Student: The target is SecB, a preprotein translocase subunit from Streptococcus. The site combines exposed strand backbone, greasy helix side chains and charges of both signs. How does a nanobody satisfy all three?

The target sequence is: MDKPVISLEKYEVDKINFSRTLTNEDKENGEAFDVSFSGGLTEDEKNGKVTISVTCIDKETFRKATVTVSGYFLINDTENIKEFLIVNGSAIIFPYVRSILSMVTSFDSETALLIPTVNILDIMKDKSEPK

The starting nanobody is: QVQLQESGGGLVQAGGSLRLSCAASGTDIGFRNVGWYRQAPGKERELVAGIRLGKKPNYADSVKGRFTISRDNAKNTVYLQMNSLKPEDTAVYYCAVDTGRISLSGKRYYYWGQGTQVTVSS

Predicted structure:
Amino acid sequence: MDKPVISLEKYEVDKINFSRTLTNEDKENGEAFDVSFSGGLTEDEKNGKVTISVTCIDKETFRKATVTVSGYFLINDTENIKEFLIVNGSAIIFPYVRSILSMVTSFDSETALLIPTVNILDIMKDKSEPK
Amino acid sequence: QVQLQESGGGLVQAGGSLRLSCAASGTDIGFRNVGWYRQAPGKERELVAGIRLGKKPNYADSVKGRFTISRDNAKNTVYLQMNSLKPEDTAVYYCAVDTGRISLSGKRYYYWGQGTQVTVSS
């Protein structure tokens, strides 16, 4: 039968950044966890890319960390591939981002930073109407 | 740089039709939630129609059956077809596209167009 609509071929860690220096903007307006999602598709729609970047800021310990991961997917026939790719592809690669962030913030004697357990599909689908 | 450019607004008599367009550049709307909002003088901005990822289009009760939201991913453009227009539809109409950024505290971020005026005379 049927092949999966998308399959992960590989993922790459694009960026790991850890610092104990917070800017004034970080101190005043920084969110504890901030997630960015983006997607891309080749013109023939046979290959896709999903990128997730998470930044966390711990004001108590003055730690800032950013982890960015890209997943590369093979795409098998679908009409709504961009939507499918960004929603399902993000759910596939999000665990790597969470794990890497935890590992990066665990090397010193401070408590590791963990992204709260969340349903990635709910985050992507915006539970409320745009205001 | 992300830009949203609305067009298609104007003056129309009650019962008439207009089609609004929102051409996006610098972002691919196929990966985003998109929507149309409006703001009448002295009132708060309100959602008119939206397309969320994985969901059917949704509409404000006041426009259901008269307005249709659509998008053309190849042209990176969002549309609002407005039929059977009424004077109470008079407002500035804004296009909105999400940025892909979400704070886990629940804060969401959108790109907005500059707006296009729709005026419906009786």
């Amino acid at each position: 039968m049927d092949k999966p609509v998308i399959s992960l071929e590989k993922y790459e860690v694009d960026k790991i950044n850890f610092s104990r220096t917070l800017t004034n903007e970080d101190k005043e307006n920084g969110e504890a966890f901030d997630v960015s999602f983006s997607g891309g598709l080749t013109e023939d729609e046979k290959n896709g890319k999903v990128t997730i970047s998470v930044t966390c800021i711990d004001k108590e310990t003055f730690r800032k960390a950013t982890v960015t991961v890209s997943g590369y997917f093979l795409i098998n026939d679908t009409e709504n591939i961009k939507e499918f790719l960004i929603v399902n592809g993000s759910a596939i690669i999000f665990p790597y981002v969470r794990s890497i962030l935890s590992m990066v913030t665990s090397f010193d004697s401070e408590t590791a930073l963990l992204i709260p357990t969340v349903n990635i599909l709910d985050i992507m689908k915006d539970k409320s109407e745009p205001k | 740089q992300v830009q949203l450019q609305e067009s298609g607004g104007g003056l129309v008599q009650a019962g008439g039709s207009l089609r609004l367009s929102c051409a996006a550049s610098g972002t691919d709307i196929g990966f985003r939630n998109v929507g149309w909002y409006r703001q009448a003088p002295g009132k708060e901005r309100e959602l008119v129609a939206g397309i969320r990822l994985g969901k059917k289009p949704n509409y404000a009760d006041s426009v259901k059956g008269r307005f249709t939201i659509s998008r053309d991913n190849a042209k990176n453009t969002v549309y609002l077809q407005m039929n059977s227009l009424k004077p109470e539809d008079t407002a500035v109409y804004y296009c909105a596209v999400d940025t892909g950024r979400i704070s886990l505290s629940g804060k969401r971020y959108y790109y907005w167009g500059q707006g296009t005026q729709v005026t419906v005379s009786s």

Tutor: It has to pair backbone groups, cover nonpolar surface and place its charges with care. Every structure here, and every gain, loss or tie, is a computed estimate rather than a measurement. Numbering runs sequentially along each chain, without an antibody scheme.

At the start, the binder's CDR3 loop pairs with the backbone of target Phe33, Val35 and Phe37, while CDR1 and CDR2 meet the helix carrying target Lys82 to Val87. Each mutant is compared with the incumbent, the best design so far.

Student: Is predicted binding better after Asp28Gly, in CDR1, or not?

Tutor: Not. It's worse. Binder Asp28 lies against target Lys82 and forms a salt bridge with it, whereas glycine makes no steady contact. Hydrogen bonds to target Phe37 and Glu83 also disappear. Losing the charge pair probably contributes, so the starting design stays.

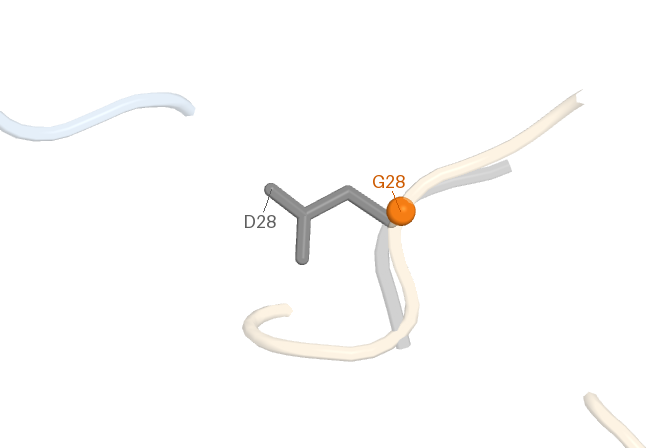
Asp28Gly, with the old binder overlaid on the new pose, the old side chain gray and the new residue orange; target residues, blue in the close-ups, are too distant to appear here. Here and below, any dashes link polar atoms that lie close in one sampled model; only those that persist from model to model count as bonds in the text.

Student: In the model, does Lys55Leu in CDR2 tighten or loosen the complex?

Tutor: It tightens the complex. The lysine only grazes target Glu83, while leucine rests against target Lys125, and binder Arg52 settles against target Asp126. Removing a positive charge near the target's lysines may matter more than the new packing. This mutant becomes the incumbent.

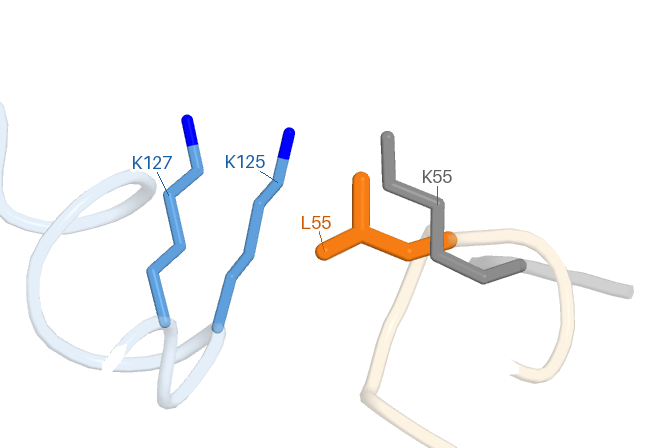
Lys55Leu, with target Lys125 and Lys127.

Student: What's Gly54Leu, next door, likely to do to binding?

Tutor: Likely enhance it. Glycine offers only a backbone hydrogen bond to target Glu83. Leucine keeps that bond and nestles among target Glu83, Phe84, Val87 and Lys125, plausibly covering a nonpolar patch that glycine leaves open. Binder Arg52 gains a salt bridge to target Glu129, though binder Leu104 loses some packing. The incumbent now carries both leucines.

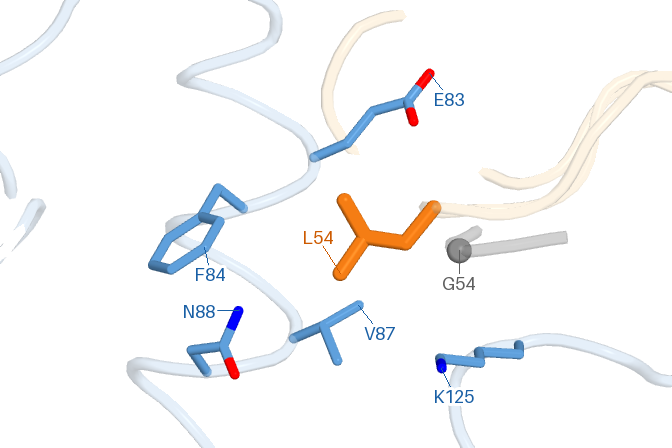
Gly54Leu, with target Glu83, Phe84, Val87, Asn88 and Lys125.

Student: What is the net predicted effect of giving the incumbent Gly100Asn, in CDR3?

Tutor: No net effect. Asparagine retains glycine's backbone pairing with target Phe37 and adds side-chain contact there. However, binder Arg32 loses its hydrogen bond to that residue's backbone, and binder Asp98 comes close to the like-charged target Asp126. These changes may cancel, and glycine stays.

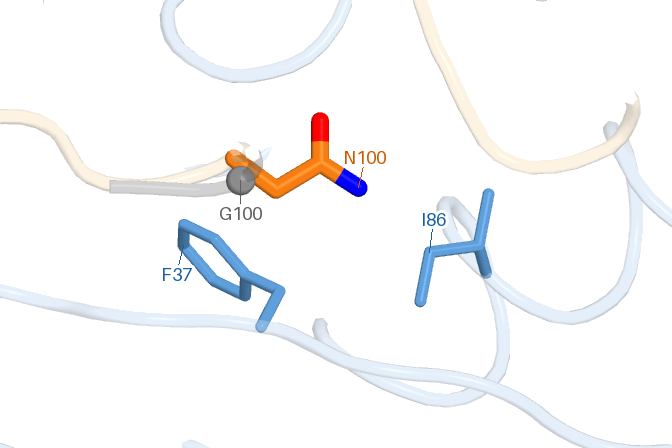
Gly100Asn, with target Phe37 and Ile86.

Student: Give a predicted verdict on Arg101Leu: tighter, looser or the same?

Tutor: About the same. This CDR3 arginine forms a salt bridge with target Asp34; leucine gives that up but lies against Asp34 and Ser36. Either the bridge is worth little, as exposed ones often are, or the packing compensates. The incumbent keeps its arginine.

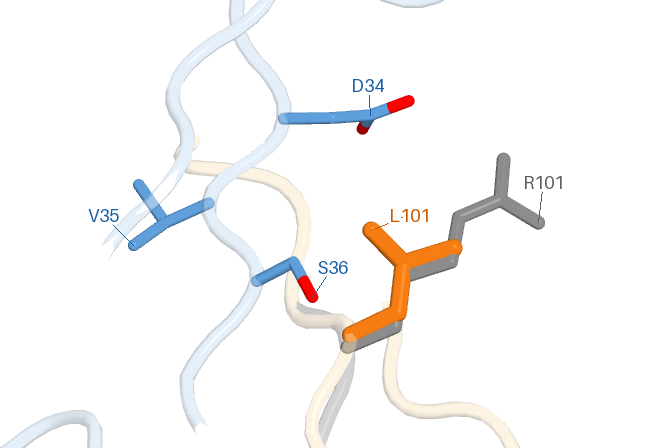
Arg101Leu, with target Asp34, Val35 and Ser36.

Student: Does Leu55Trp improve modelled binding, or not?

Tutor: It doesn't; binding is essentially unchanged. Tryptophan leans on target Lys127 instead of Lys125. Binder Arg52 gains backbone hydrogen bonds to target Asp126 and Ser128, but binder Leu54 leaves Lys125 and binder Tyr110 loses its bond to Asp126. The larger ring seems merely to trade contacts, so leucine stays.

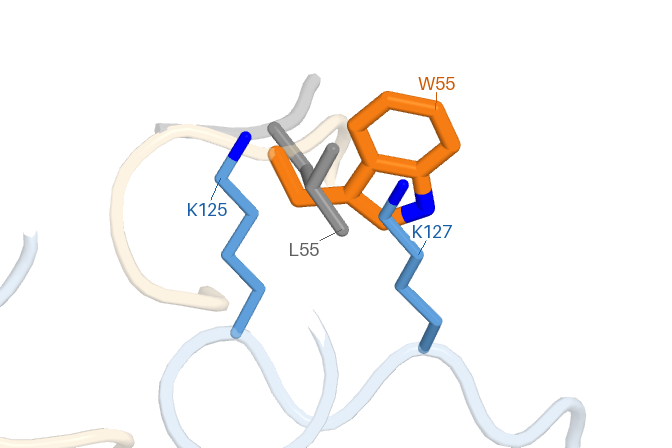
Leu55Trp, with target Lys125 and Lys127.

Student: Does Gly100His tighten or loosen the computed complex?

Tutor: It loosens it. Histidine preserves the backbone pairing and reaches target Phe37, Ile86 and Met124. Yet binder Arg32 loses its bond to Phe37, binder Ser103 loses its bond to target Glu31, and binder Asp98 nears target Asp126. A rigid, polar ring may fit this nonpolar spot poorly.

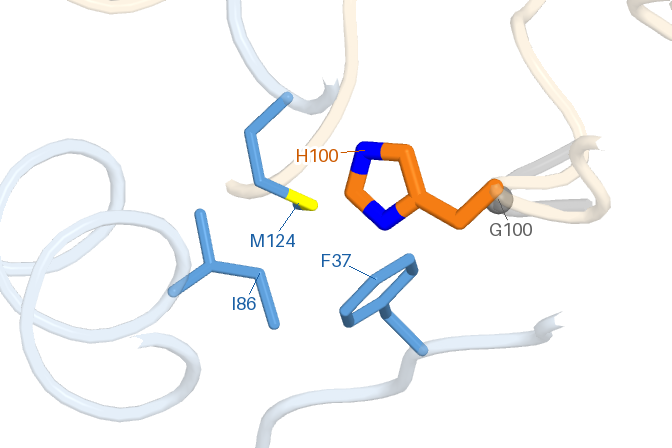
Gly100His, with target Phe37, Ile86 and Met124.

Student: What should we expect Arg52Asn, in CDR2, to do to binding?

Tutor: Likely diminish it. Arginine reaches target Glu129 for a salt bridge, while the short, neutral asparagine just brushes target Lys125. Binder Leu53 and Leu54 also lose their hold on target Glu83, although binder Gly30 and Leu55 pick up contacts there. I infer that the arginine both supplies charge and helps position the loop.

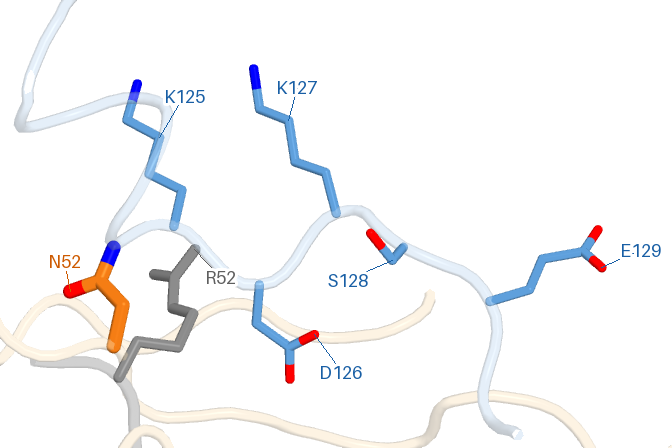
Arg52Asn, with the target stretch from Lys125 to Glu129.

Student: On balance, what does the model make of Gly100Leu?

Tutor: No net change. Leucine keeps the backbone pairing and touches target Phe37, Ile86 and Met124, just as histidine does. The same hydrogen bonds from binder Arg32 and Ser103 are lost. A nonpolar side chain may suit these neighbors well enough to offset that cost, but it doesn't displace glycine.

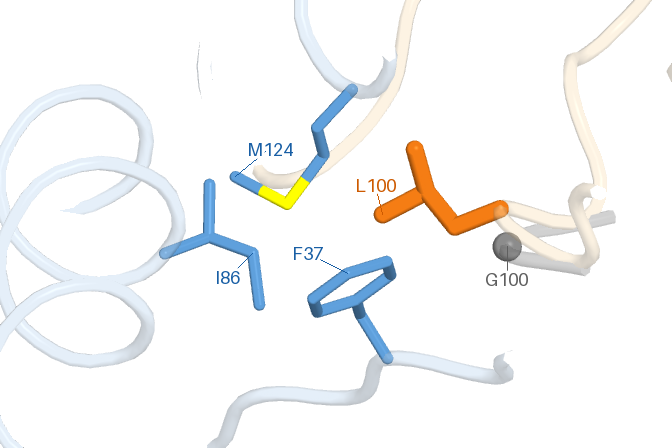
Gly100Leu, with target Phe37, Ile86 and Met124.

Student: Is Phe31Tyr, in CDR1, predicted to be tighter, looser or the same?

Tutor: The same, roughly. Both rings lie over target Gly39, Gly40, Lys82 and Ile86. Tyrosine adds hydrogen bonds to the backbone of target Gly40 and Leu41, but these may only repay the cost of taking its hydroxyl out of water. Phenylalanine stays.

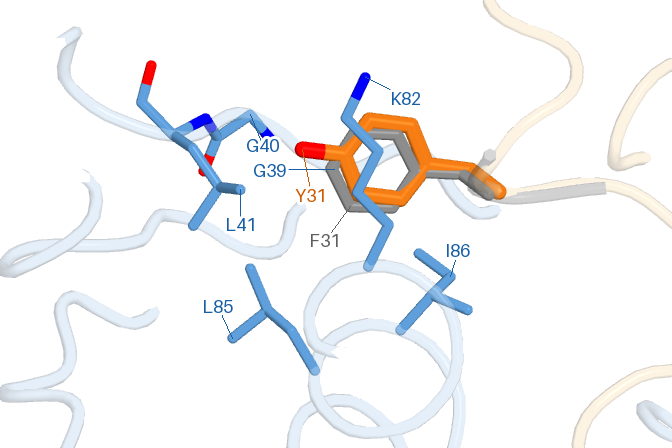
Phe31Tyr, with target Gly39, Gly40, Leu41, Lys82, Leu85 and Ile86.

Student: Is computed binding better after Gly30Thr, or not?

Tutor: No, it's worse. This CDR1 glycine hardly meets target Lys82 and Glu83. Threonine presses against Lys82, and binder Asp28 loses its packing on that lysine. Threonine may crowd the aspartate or restrict the loop's shape, though the contacts don't settle which.

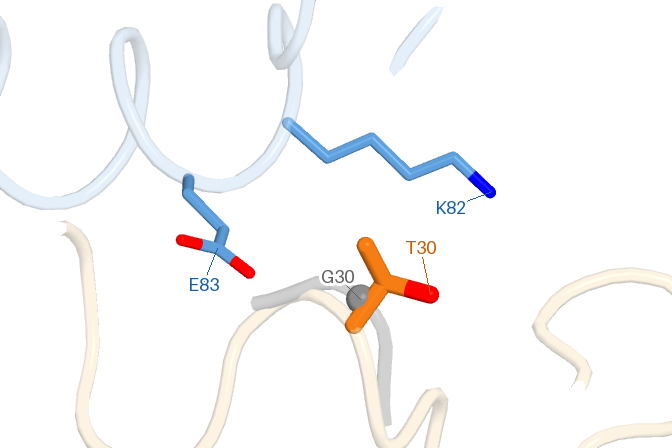
Gly30Thr, with target Lys82 and Glu83.

Student: Does Asn33Tyr, also in CDR1, tighten or loosen the modelled complex?

Tutor: Neither. Asparagine bonds to the backbone of target Met124 and touches Asp126; tyrosine instead lies against target Lys127 and Ser128. Binder Arg52 switches its salt bridge from target Glu129 to Asp126. This target loop appears to accept alternative arrangements, and the incumbent stands.

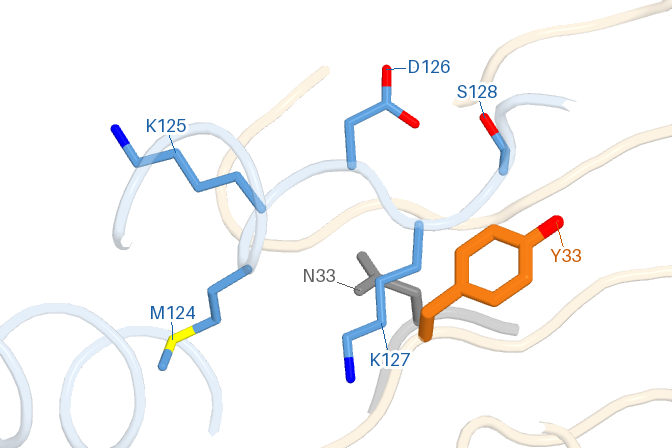
Asn33Tyr, with the target stretch from Met124 to Ser128.

Student: What's Gly100Trp likely to do to binding?

Tutor: Likely diminish it, and by a lot. The backbone pairing survives, and tryptophan contacts target Phe37, Ile86 and Met124. But binder Arg32 again loses its bond, and binder Leu53 comes away from Ile86. With asparagine and leucine tolerated and histidine penalized, the space seems unsuited to rigid rings, especially one this large.

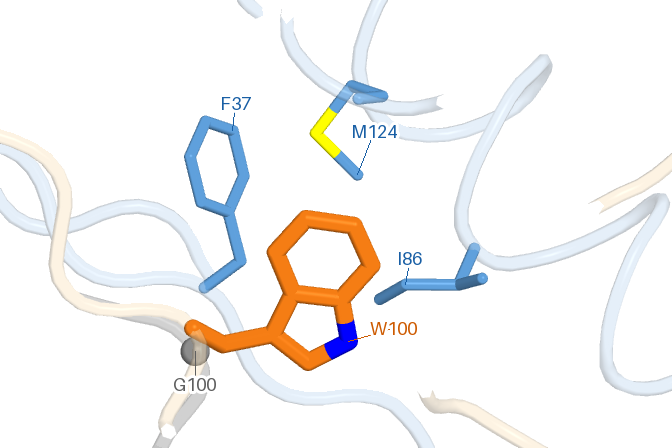
Gly100Trp, with target Phe37, Ile86 and Met124.

Student: What is the net predicted effect of Phe31Gln?

Tutor: A net loss in binding. Glutamine hydrogen-bonds to the backbone of target Gly39 and still touches Ile86, but gives up the ring's packing on target Gly40 and Lys82. Glycines leave a flat surface on a strand, and since tyrosine does as well as phenylalanine, aromatic coverage is probably what counts.

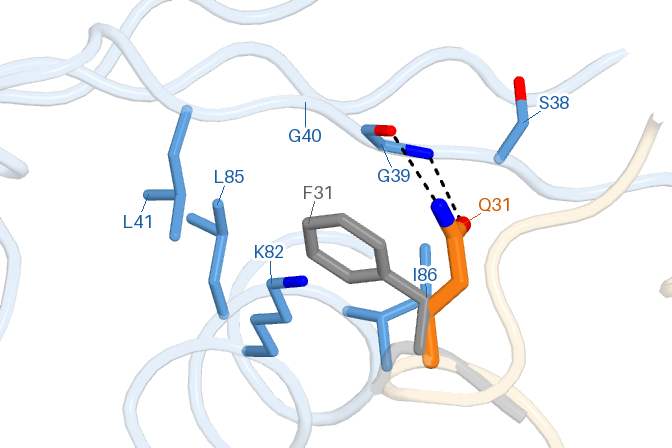
Phe31Gln, with target Ser38 to Leu41, Lys82, Leu85 and Ile86.

Student: What's the computed verdict on Leu55Ile: tighter, looser or the same?

Tutor: Much the same. Isoleucine keeps the contact with target Lys125 and adds Lys127. Binder Arg52 gains a bond to the backbone of target Ser128, while binder Ser103 loses its bond to target Glu31. The exact branching seems unimportant, so leucine remains.

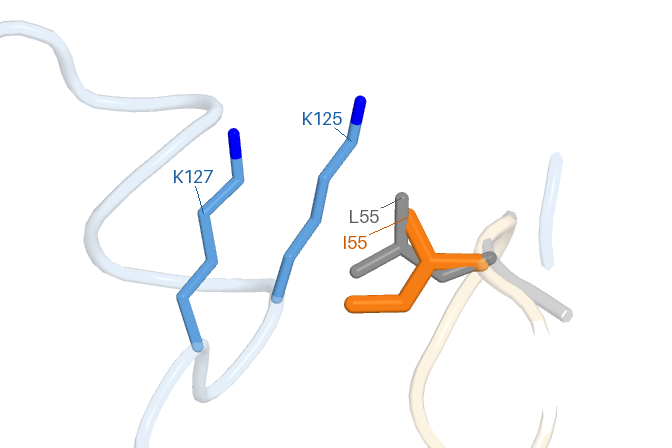
Leu55Ile, with target Lys125 and Lys127.

Student: Is predicted binding better with Leu55Gln, or not?

Tutor: Not better; about level. Glutamine replaces leucine's packing on target Lys125 with a hydrogen bond to its backbone, and nearby bonds reshuffle. Since a polar side chain serves too, the earlier gain here plausibly comes from removing lysine rather than adding grease. The incumbent is unchanged.

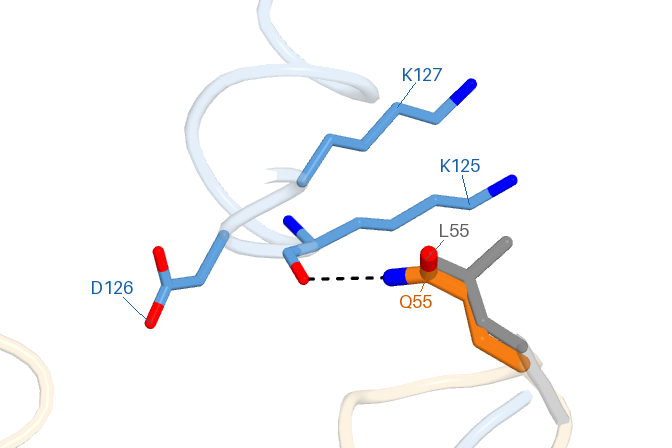
Leu55Gln, with target Lys125, Asp126 and Lys127.

Student: In the model, does Tyr59Phe in CDR2 tighten or loosen the complex?

Tutor: Neither. Both rings only skim target Pro130, so the hydroxyl apparently has little to do at the interface. Tyrosine stays.

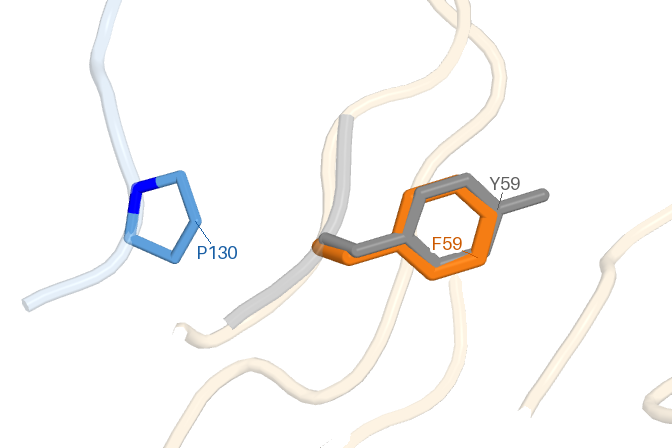
Tyr59Phe, with target Pro130.

Student: Which design comes out best overall?

Tutor: The one carrying Gly54Leu and Lys55Leu. It is predicted to bind far better than the start, and its interface is modelled with confidence.

Its sequence is: QVQLQESGGGLVQAGGSLRLSCAASGTDIGFRNVGWYRQAPGKERELVAGIRLLLKPNYADSVKGRFTISRDNAKNTVYLQMNSLKPEDTAVYYCAVDTGRISLSGKRYYYWGQGTQVTVSS

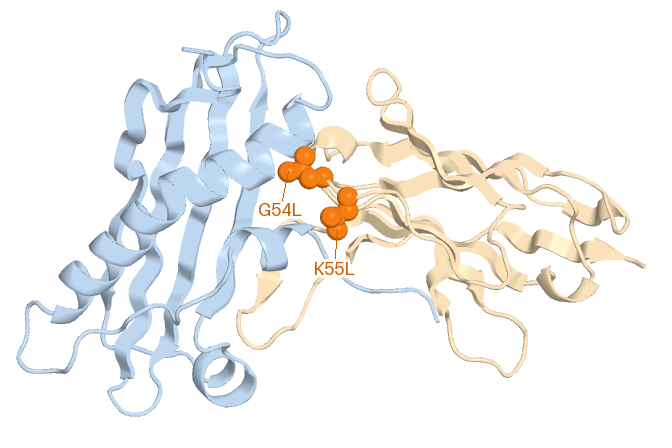
The whole final complex, with the target pale blue, the binder pale orange and the side chains that differ from the start as orange spheres.

Student: So what does this target want from a binder?

Tutor: The predictions favor a CDR3 whose positions 100, 102 and 104 pair with the backbone of target Phe37, Val35 and Phe33. Glycine suffices at binder position 100, where histidine and especially tryptophan are best avoided.

Against the target's helix, they favor leucine at binder position 54, beside Leu53, to cover the patch around target Phe84 and Val87. Binder position 31 wants an aromatic ring over target Gly39 and Gly40, rather than glutamine. At binder position 55, several uncharged side chains serve equally, and lysine is the one to avoid.

Among the charges, they favor keeping binder Asp28 opposite target Lys82, with Gly30 left small beside it, and binder Arg52 near target Asp126 and Glu129. Binder positions 33, 59 and 101 accept the alternatives tried. Extra contacts alone bring no dependable predicted gain, particularly when they displace those of neighboring residues.